# Reading a tryptophan-marked groove: a minibinder on a PAS domain

The most distinctive feature of this site is a tryptophan on a target helix, a broad aromatic surface that a binder can cover. Around it lie a nonpolar patch, a cluster of arginines and a strand edge with exposed backbone. The target is a PAS domain-containing protein from Thalassobaculum sp., and the binder is a 74-residue minibinder.

Target sequence: MLDSERWRISIRPLHDGVPAFPGFESIVDLWNRKRGGRLLPSRRDFELWDLGHWAGHVNFSIRTDRGPRFSLYGSENARLFGKDLTGQFLCDHIVDDYRSEIVSFFEELSRQIAVGHISGQSVMLDRQWLSVETLVLPLGDDHLIANRFMHVINAAIGPWMGTPRGWLADPH

Starting binder sequence: MSDEAEVHEQEFDADAAVRAGLLTPDGEKLSPELGPVTIDPDGKLVGRYSDEEDRPALERLAEHIRRLAEEAAR

Backbone model:
């Protein structure tokens, strides 16, 4: 059973407006600018240098029926989680107890056309001492169907303490 | 294993990255503008991707680094 006091999920459909998540303002603003008047930005709308200080903390993925498969993995995320997961499925690296919930989370982001946010103690294999806050922004190759994701990760060493402090990405 | 996508590498001009102030000569990244680019065990500056939609972004990053190196020389 997932411990809701240590693991929190939020799904915010875009039809309710572009959500705000403290600490992610600049990347949400970028994503919103790149989509313009379209429902979703595409992967091609993002230059890697546009990401600014987020660049090594961003992964891109493709939606699959087994959850997201990474197409490009941020170098800082690779250092933090111990391996570059380009080409691999996220859920192959999730502790078994949480795998189905993570698959469902990404399916809901696509079904609802939504921004997702996960915070708490990391459920990645061999990296459970990390506290993480992950923002997931949907992307669409046709600007309509969410067939890709942009994963934006803040992490800190140590137990989850509610609102994180000392994030390794340290956005301003 | 056949489920995973094939991984491709884009090699970047490490000398240009050093001239642009993005990388030390010893390979330490100084700037987030290098994005997902890493130093492989052979000392090459590479970016990895497994989907064709990511390849143009890495190619444009290579061009961007070259432009920054040219600007630094002016």

The tryptophan is target Trp49. In the starting design, the binder's second helix reaches it through Arg60, Leu61 and His64, while Glu33 touches it from a loop. Target Leu48 and Leu72 form the nonpolar patch beside it. Target Arg43, Arg44 and Arg148 face the binder's acidic Glu53, Asp54 and Asp51. Farther along, the binder's N-terminal tail runs past target Arg66, Arg69 and Phe89.

All structures and binding effects described here are computed, not measured; whether any of these designs binds in reality is unknown. Each design is compared with the working design, the best one so far.

## The charged edge and the strand pairing

The first design combines two mutations, Arg48→Ala and Asp51→Asn. Arg48, on the binder's third strand, forms a salt bridge with target Asp84 and rests against target Thr86. Asp51, in the loop before the second helix, pairs with target Arg148 and touches target Ile62. The double mutant is predicted to weaken binding greatly, so the starting design remains the working design. Ala48 still meets Thr86 but has no charge to offer Asp84, while Asn51 keeps a hydrogen bond to Arg148 in place of the salt bridge. The loss of two charge pairs is a likely reason, though the pair of mutations cannot show which matters more.

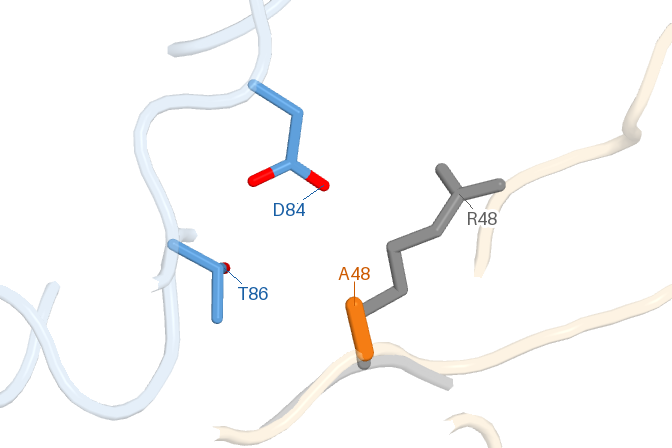
Close-up of Arg48→Ala, with the old side chain in gray, the new one in orange and target Asp84 and Thr86 in blue. These views use one predicted model apiece and draw its polar contacts as dashes; some don't hold up in repeat predictions, and the text doesn't count them.

Next comes Ser50→Asn, in the loop beside Asp51. Ser50 uses its side chain to hydrogen-bond to the backbone of target Phe70, and its own backbone pairs with that of target Ser71. With asparagine here, the model again expects much weaker binding, and serine stays. The backbone pairing with Ser71 survives and Asn50 now touches target Gly87, but the side-chain hydrogen bond to Phe70 is gone. Asparagine is larger than serine, and its bulk may be poorly accommodated in this close strand-like contact.

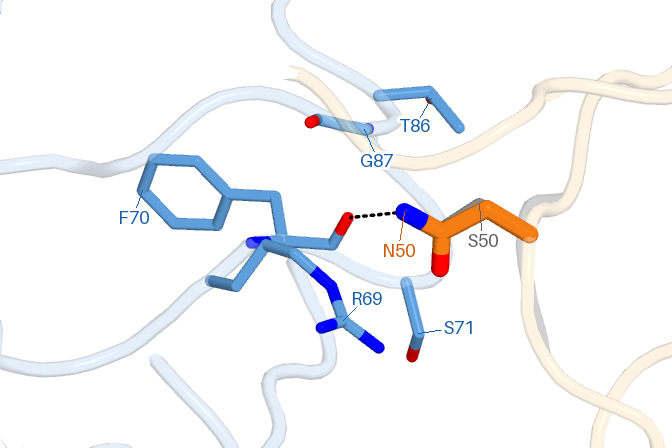
Close-up of Ser50→Asn, with target Arg69, Phe70, Ser71, Thr86 and Gly87 drawn.

## The tail, the helix and the tryptophan

Another design pairs Asp3→Arg with Thr38→Leu. Asp3, in the N-terminal tail, forms a salt bridge with target Arg66 and packs against target Phe89. Thr38, on the binder's second strand, sits against target Ser75. Together these mutations are predicted to weaken binding greatly, and neither is kept. The modelled complex is too uncertain to assign new contacts. Arginine at position 3 would place positive charge near positive Arg66, which may contribute, but the effect of Thr38→Leu cannot be separated from it.

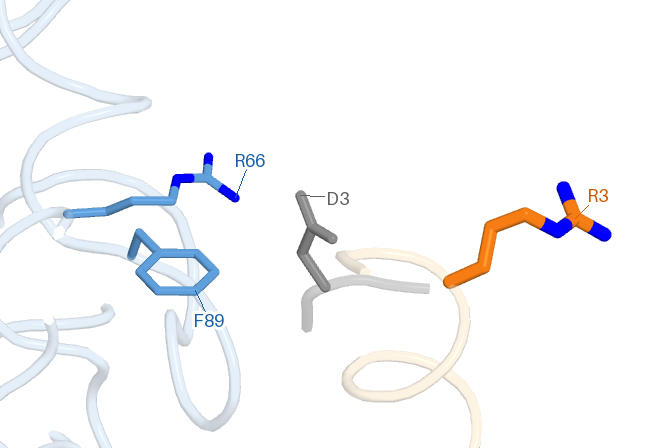
Close-up of Asp3→Arg, with the variant laid onto the earlier design's pose and target Arg66 and Phe89 drawn.

His64→Arg changes the second helix where it covers the tryptophan. His64 packs on target Trp49 and has no other target contact. This mutation is predicted to strengthen binding, and Arg64 joins the working design. The new side chain still packs on Trp49. Elsewhere, Gly35 gains a backbone pairing with target Ser75, while Pro36 loses its contact with target Leu72. Arginine's longer, positively charged side chain may suit the aromatic surface better than histidine, although the contacts alone do not establish this.

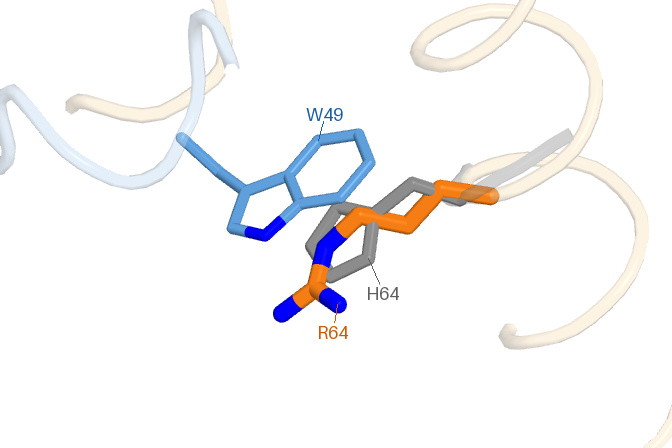
Close-up of His64→Arg, with target Trp49 drawn.

The following design returns to Asp51 and also alters the new arginine: Asp51→Leu with Arg64→Pro. Before the change, Asp51 holds its salt bridge with target Arg148 and its contact with target Ile62, while Arg64 covers target Trp49. The combination is predicted to weaken binding greatly, leaving the working design as it was. No reliable new contacts can be read from its model. Both mutations remove a charge, and leucine cannot form the salt bridge to Arg148; this is a plausible cause, but the two contributions remain entangled.

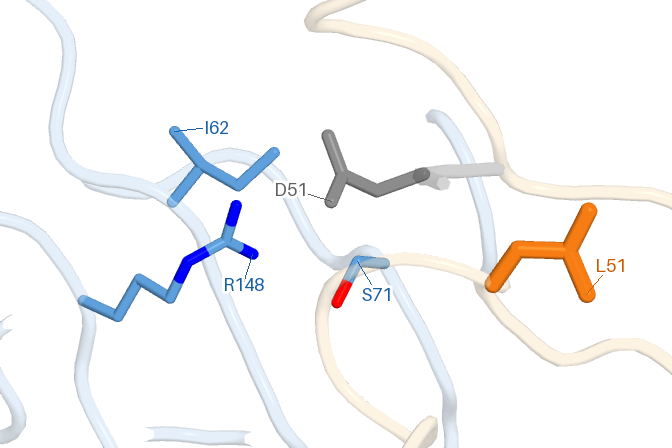
Close-up of Asp51→Leu, with the variant laid onto the earlier design's pose and target Ile62, Ser71 and Arg148 drawn.

Asp3→Glu is a gentler change in the tail, keeping the acid but lengthening its side chain. The aspartate it replaces bridges to target Arg66 and packs on target Phe89. Predicted binding is essentially unchanged, and aspartate is retained. Glu3 loses both of those contacts and makes a backbone hydrogen bond to target Arg69. Neighboring Ser2 now hydrogen-bonds to target Asp65, reaches Arg66 through its backbone and packs on Phe89. These replacement contacts may offset the ones lost.

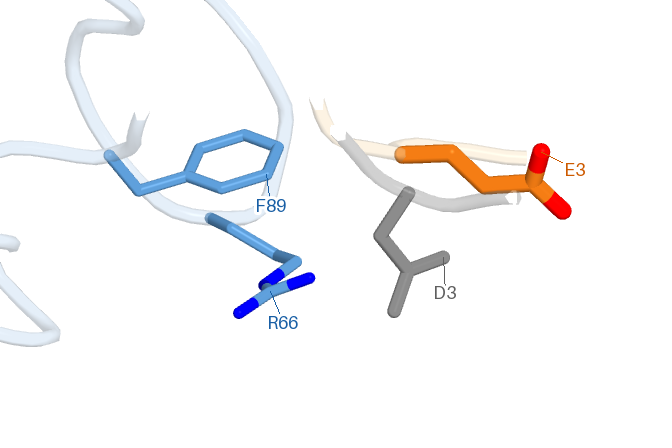
Close-up of Asp3→Glu, with target Arg66 and Phe89 drawn.

Two loop positions change in the next design, Ala5→Gly and Glu33→Met. Ala5 packs on target Arg69 and pairs backbone to backbone with target Gly87; Glu33 lies against target Trp49. The pair is predicted to strengthen binding, and both mutations enter the working design. Gly5 keeps the backbone pairing but gives up the contact with Arg69. Met33 remains on Trp49, although the binder's Leu61 no longer touches it. A nonpolar methionine probably suits the tryptophan better than a charged glutamate, but this design does not separate that effect from the glycine's.

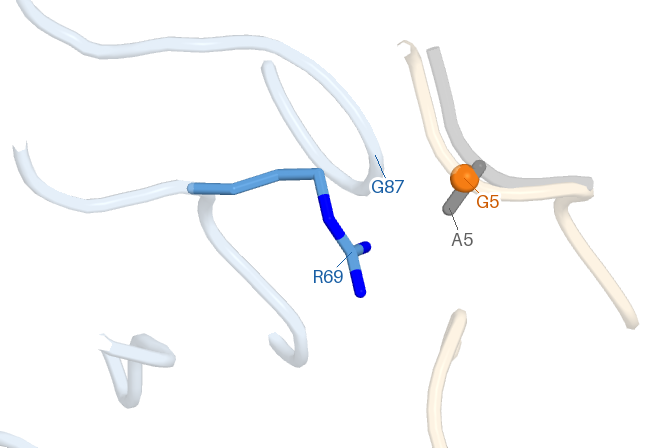
Close-up of Ala5→Gly, with target Arg69 and Gly87 drawn.

## The acidic position in the tail

Glu4→Arg reverses a charge in the tail. Glu4 packs on target Gln88 and lies near target Asp92, an acid facing an acid. Despite the apparent opportunity to relieve that repulsion, the mutation is predicted to leave binding about the same, and glutamate stays. Arg4 has only marginal contact with target Gly87 and Phe89, while the backbone of Ser50 gains a hydrogen bond to target Arg69. The weak contact made by the new side chain may limit any benefit from its charge.

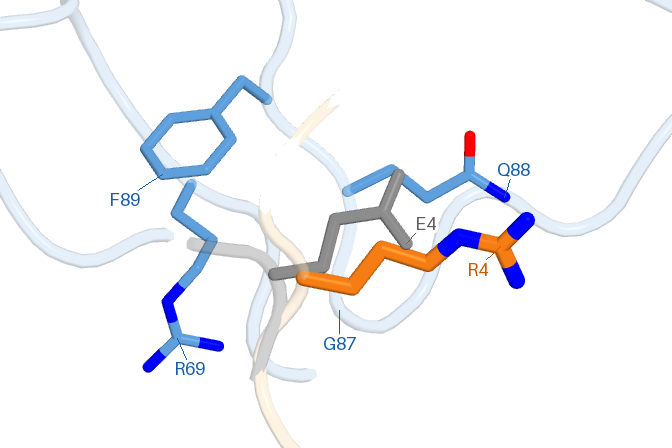
Close-up of Glu4→Arg, with target Arg69, Gly87, Gln88 and Phe89 drawn.

The same glutamate, still touching Gln88 and close to Asp92, is then replaced by a nonpolar residue: Glu4→Ile. Again there is no clear predicted change in binding, and the working design keeps Glu4. Ile4 packs on target Gly87 and Gln88. With acidic, basic and nonpolar side chains all giving similar predictions, this position appears to have no strong demand for a particular charge.

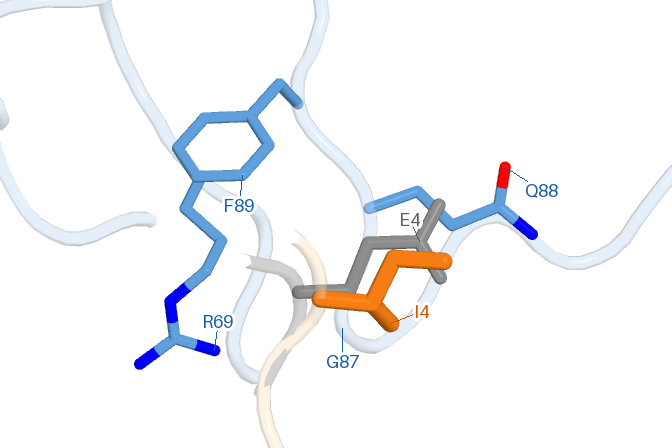
Close-up of Glu4→Ile, with target Arg69, Gly87, Gln88 and Phe89 drawn.

## The nonpolar patch and its exposed backbone

Pro36→His changes the loop beside the nonpolar patch. In the working design, Pro36 packs only on target Leu48. Histidine here is predicted to strengthen binding, and it is carried forward. His36 packs on target Leu48, Ala55 and Leu72, and its side chain hydrogen-bonds to the backbone of target Ala55 and Val58. Leu61 regains target Trp49 but leaves Leu48, and Thr38 loses its contact with Ser75. Histidine can combine an aromatic surface with polar hydrogen bonding, a likely advantage where nonpolar side chains border exposed backbone.

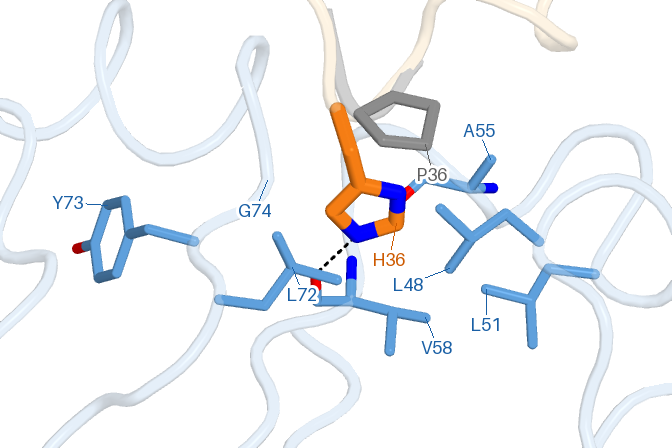
Close-up of Pro36→His, with target Leu48, Leu51, Ala55, Val58, Leu72, Tyr73 and Gly74 drawn.

## The tail and strand pairing revisited

With His36 in place, another design joins Glu4→Asp and Ser50→Ala. Glu4 now packs on target Phe89, still near Asp92. The side chain of Ser50 hydrogen-bonds to the backbone of target Phe70 and Gly87, while its backbone pairs with Ser71. The double mutant is predicted to bind about as well as the working design, which does not change. Asp4 only grazes Gly87. Ala50 loses the side-chain hydrogen bonds but keeps the Ser71 pairing and adds a backbone hydrogen bond to target Arg69. Asp3 also loses Arg66 and Phe89. Alanine's small size may let the close backbone pairing persist.

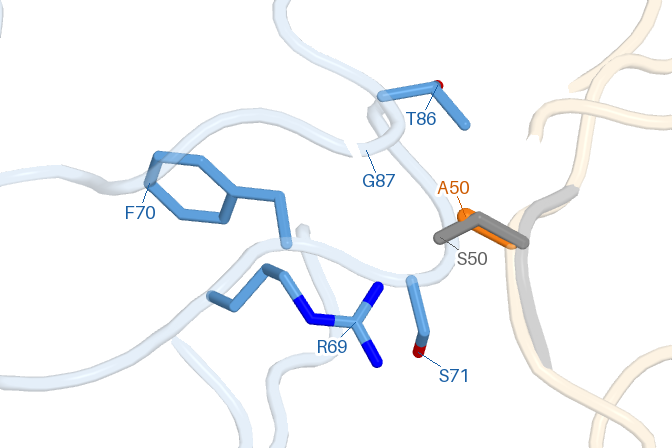
Close-up of Ser50→Ala, with target Arg69, Phe70, Ser71, Thr86 and Gly87 drawn.

Glu4→Asp is also made alone, shortening the same side chain that packs on Phe89 near Asp92. It too is predicted to make little difference, and Glu4 remains. Asp4 makes a backbone hydrogen bond to target Arg69, but Asp3 loses both Arg66 and Phe89, and Gly5 loses its pairing with Gly87. That so many tail contacts can shift without a clear penalty suggests that they contribute modestly. It also suggests that Ser50→Ala adds little effect of its own in the paired design.

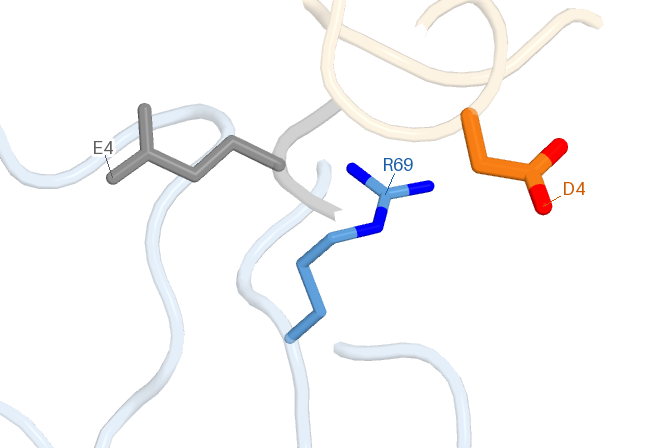
Close-up of Glu4→Asp, with the old binder laid onto the new pose and target Arg69 drawn.

## Size and charge at the nonpolar patch

His36→Arg tests another polar side chain beside the patch. The histidine touches Leu48, Ala55 and Leu72 and hydrogen-bonds to the backbone of Ala55 and Val58. Arginine is predicted to weaken binding greatly, so His36 stays. Yet Arg36 retains both backbone hydrogen bonds and packs on target Leu48, Phe60 and Leu72. Around it, the binder's Tyr49 gains Leu72, Asp54 loses its packing on Ser71, and Leu58 loses Leu72. The larger, charged side chain may fit this largely nonpolar setting poorly, even with its hydrogen bonds intact.

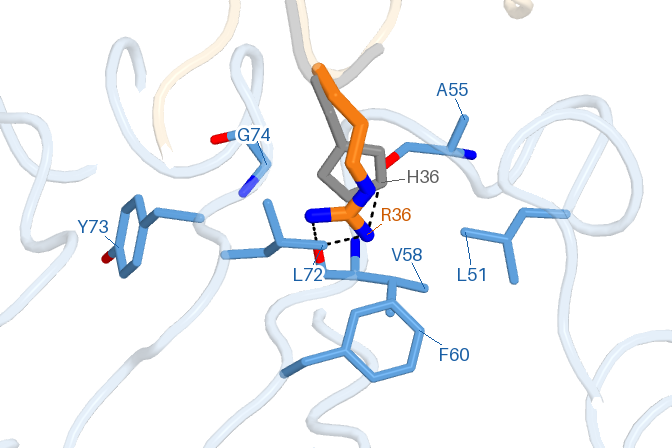
Close-up of His36→Arg, with target Leu51, Ala55, Val58, Phe60, Leu72, Tyr73 and Gly74 drawn.

## Away from the contact surface, and back to the tail

Arg67→Glu reverses a charge on the second helix, at a residue with no steady target contact. The mutation is predicted to have little effect on binding, and arginine is kept. Glu67 also finds no steady partner. In the tail, Asp3 loses Arg66 and Phe89, and Glu4 loses Phe89. Position 67's lack of direct contact is the simplest explanation for the small effect; the contacts do not explain why the tail shifts.

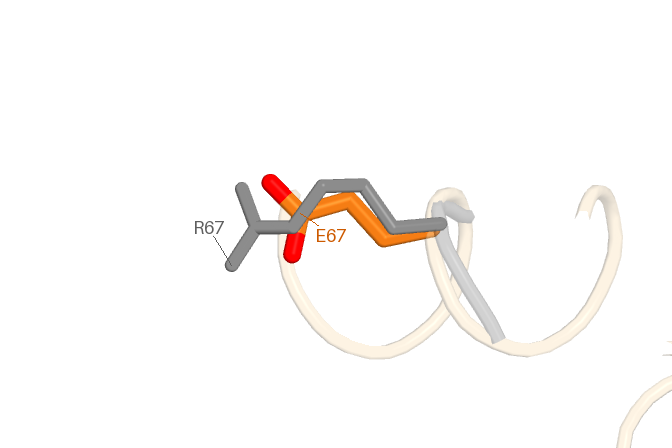
Close-up of Arg67→Glu, with no target residue close enough to be drawn.

Gly5→Ala restores the original tail residue while leaving Met33 in place. Gly5 contacts the target through its backbone pairing with Gly87. Predicted binding stays about level, and glycine remains in the working design. Ala5 keeps the pairing and regains packing on Arg69, but Glu4 loses Phe89 and Ser50 loses its hydrogen bond to the Gly87 backbone. Either small residue appears to suit the backbone pairing. The result also hints that Met33 supplied more of the earlier gain than Gly5, though methionine was not tested alone.

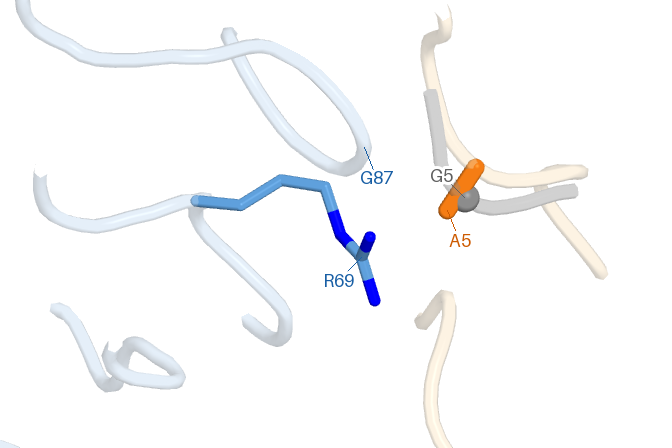
Close-up of Gly5→Ala, with target Arg69 and Gly87 drawn.

## The assembled interface

The best design overall carries Ala5→Gly, Glu33→Met, Pro36→His and His64→Arg. It is predicted to bind much more strongly than the starting design.

Final binder sequence: MSDEGEVHEQEFDADAAVRAGLLTPDGEKLSPMLGHVTIDPDGKLVGRYSDEEDRPALERLAERIRRLAEEAAR

Met33, Arg60, Leu61 and Arg64 gather around target Trp49. His36 joins Ala57 and Leu58 at the nonpolar patch, while Asp51, Glu53 and Asp54 face the target's arginines.

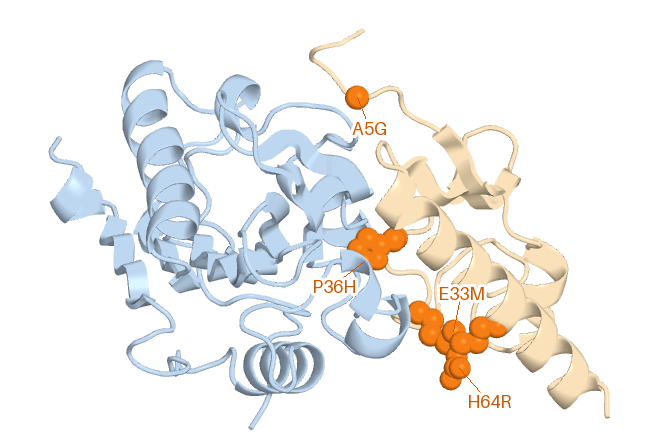
The whole final complex, with the target in pale blue, the binder in pale orange and the side chains that differ from the start shown as orange spheres.

## What this target wants from a binder

The predictions favor covering target Trp49 with Arg64 from the helix and, probably, a nonpolar Met33 from the loop. Beside Leu48 and Leu72, position 36 favors histidine, which combines packing with hydrogen bonds to exposed backbone. Proline is predicted to do less well there, and arginine much worse.

Acidic residues suit the arginine-rich side: Asp51 for Arg148, Glu53 for Arg44 and Asp54 for Arg43. Only Asp51 was changed, always alongside another mutation, so its importance is supported but not isolated. The same caution applies to Arg48 facing Asp84. At position 50, a small residue that preserves the pairing with Ser71 is favored: serine is kept, alanine appears tolerable, and asparagine is best avoided.

The tail is more forgiving. Position 3 accepts either acid, while arginine looks risky, though it was tried only together with Thr38→Leu. Position 4 tolerates varied chemistry, and position 5 accepts glycine or alanine. The predictions therefore favor spending design effort on the tryptophan, the nonpolar patch and the close backbone pairing before refining the tail, and avoiding bulk or unpaired charge where the surfaces meet closely.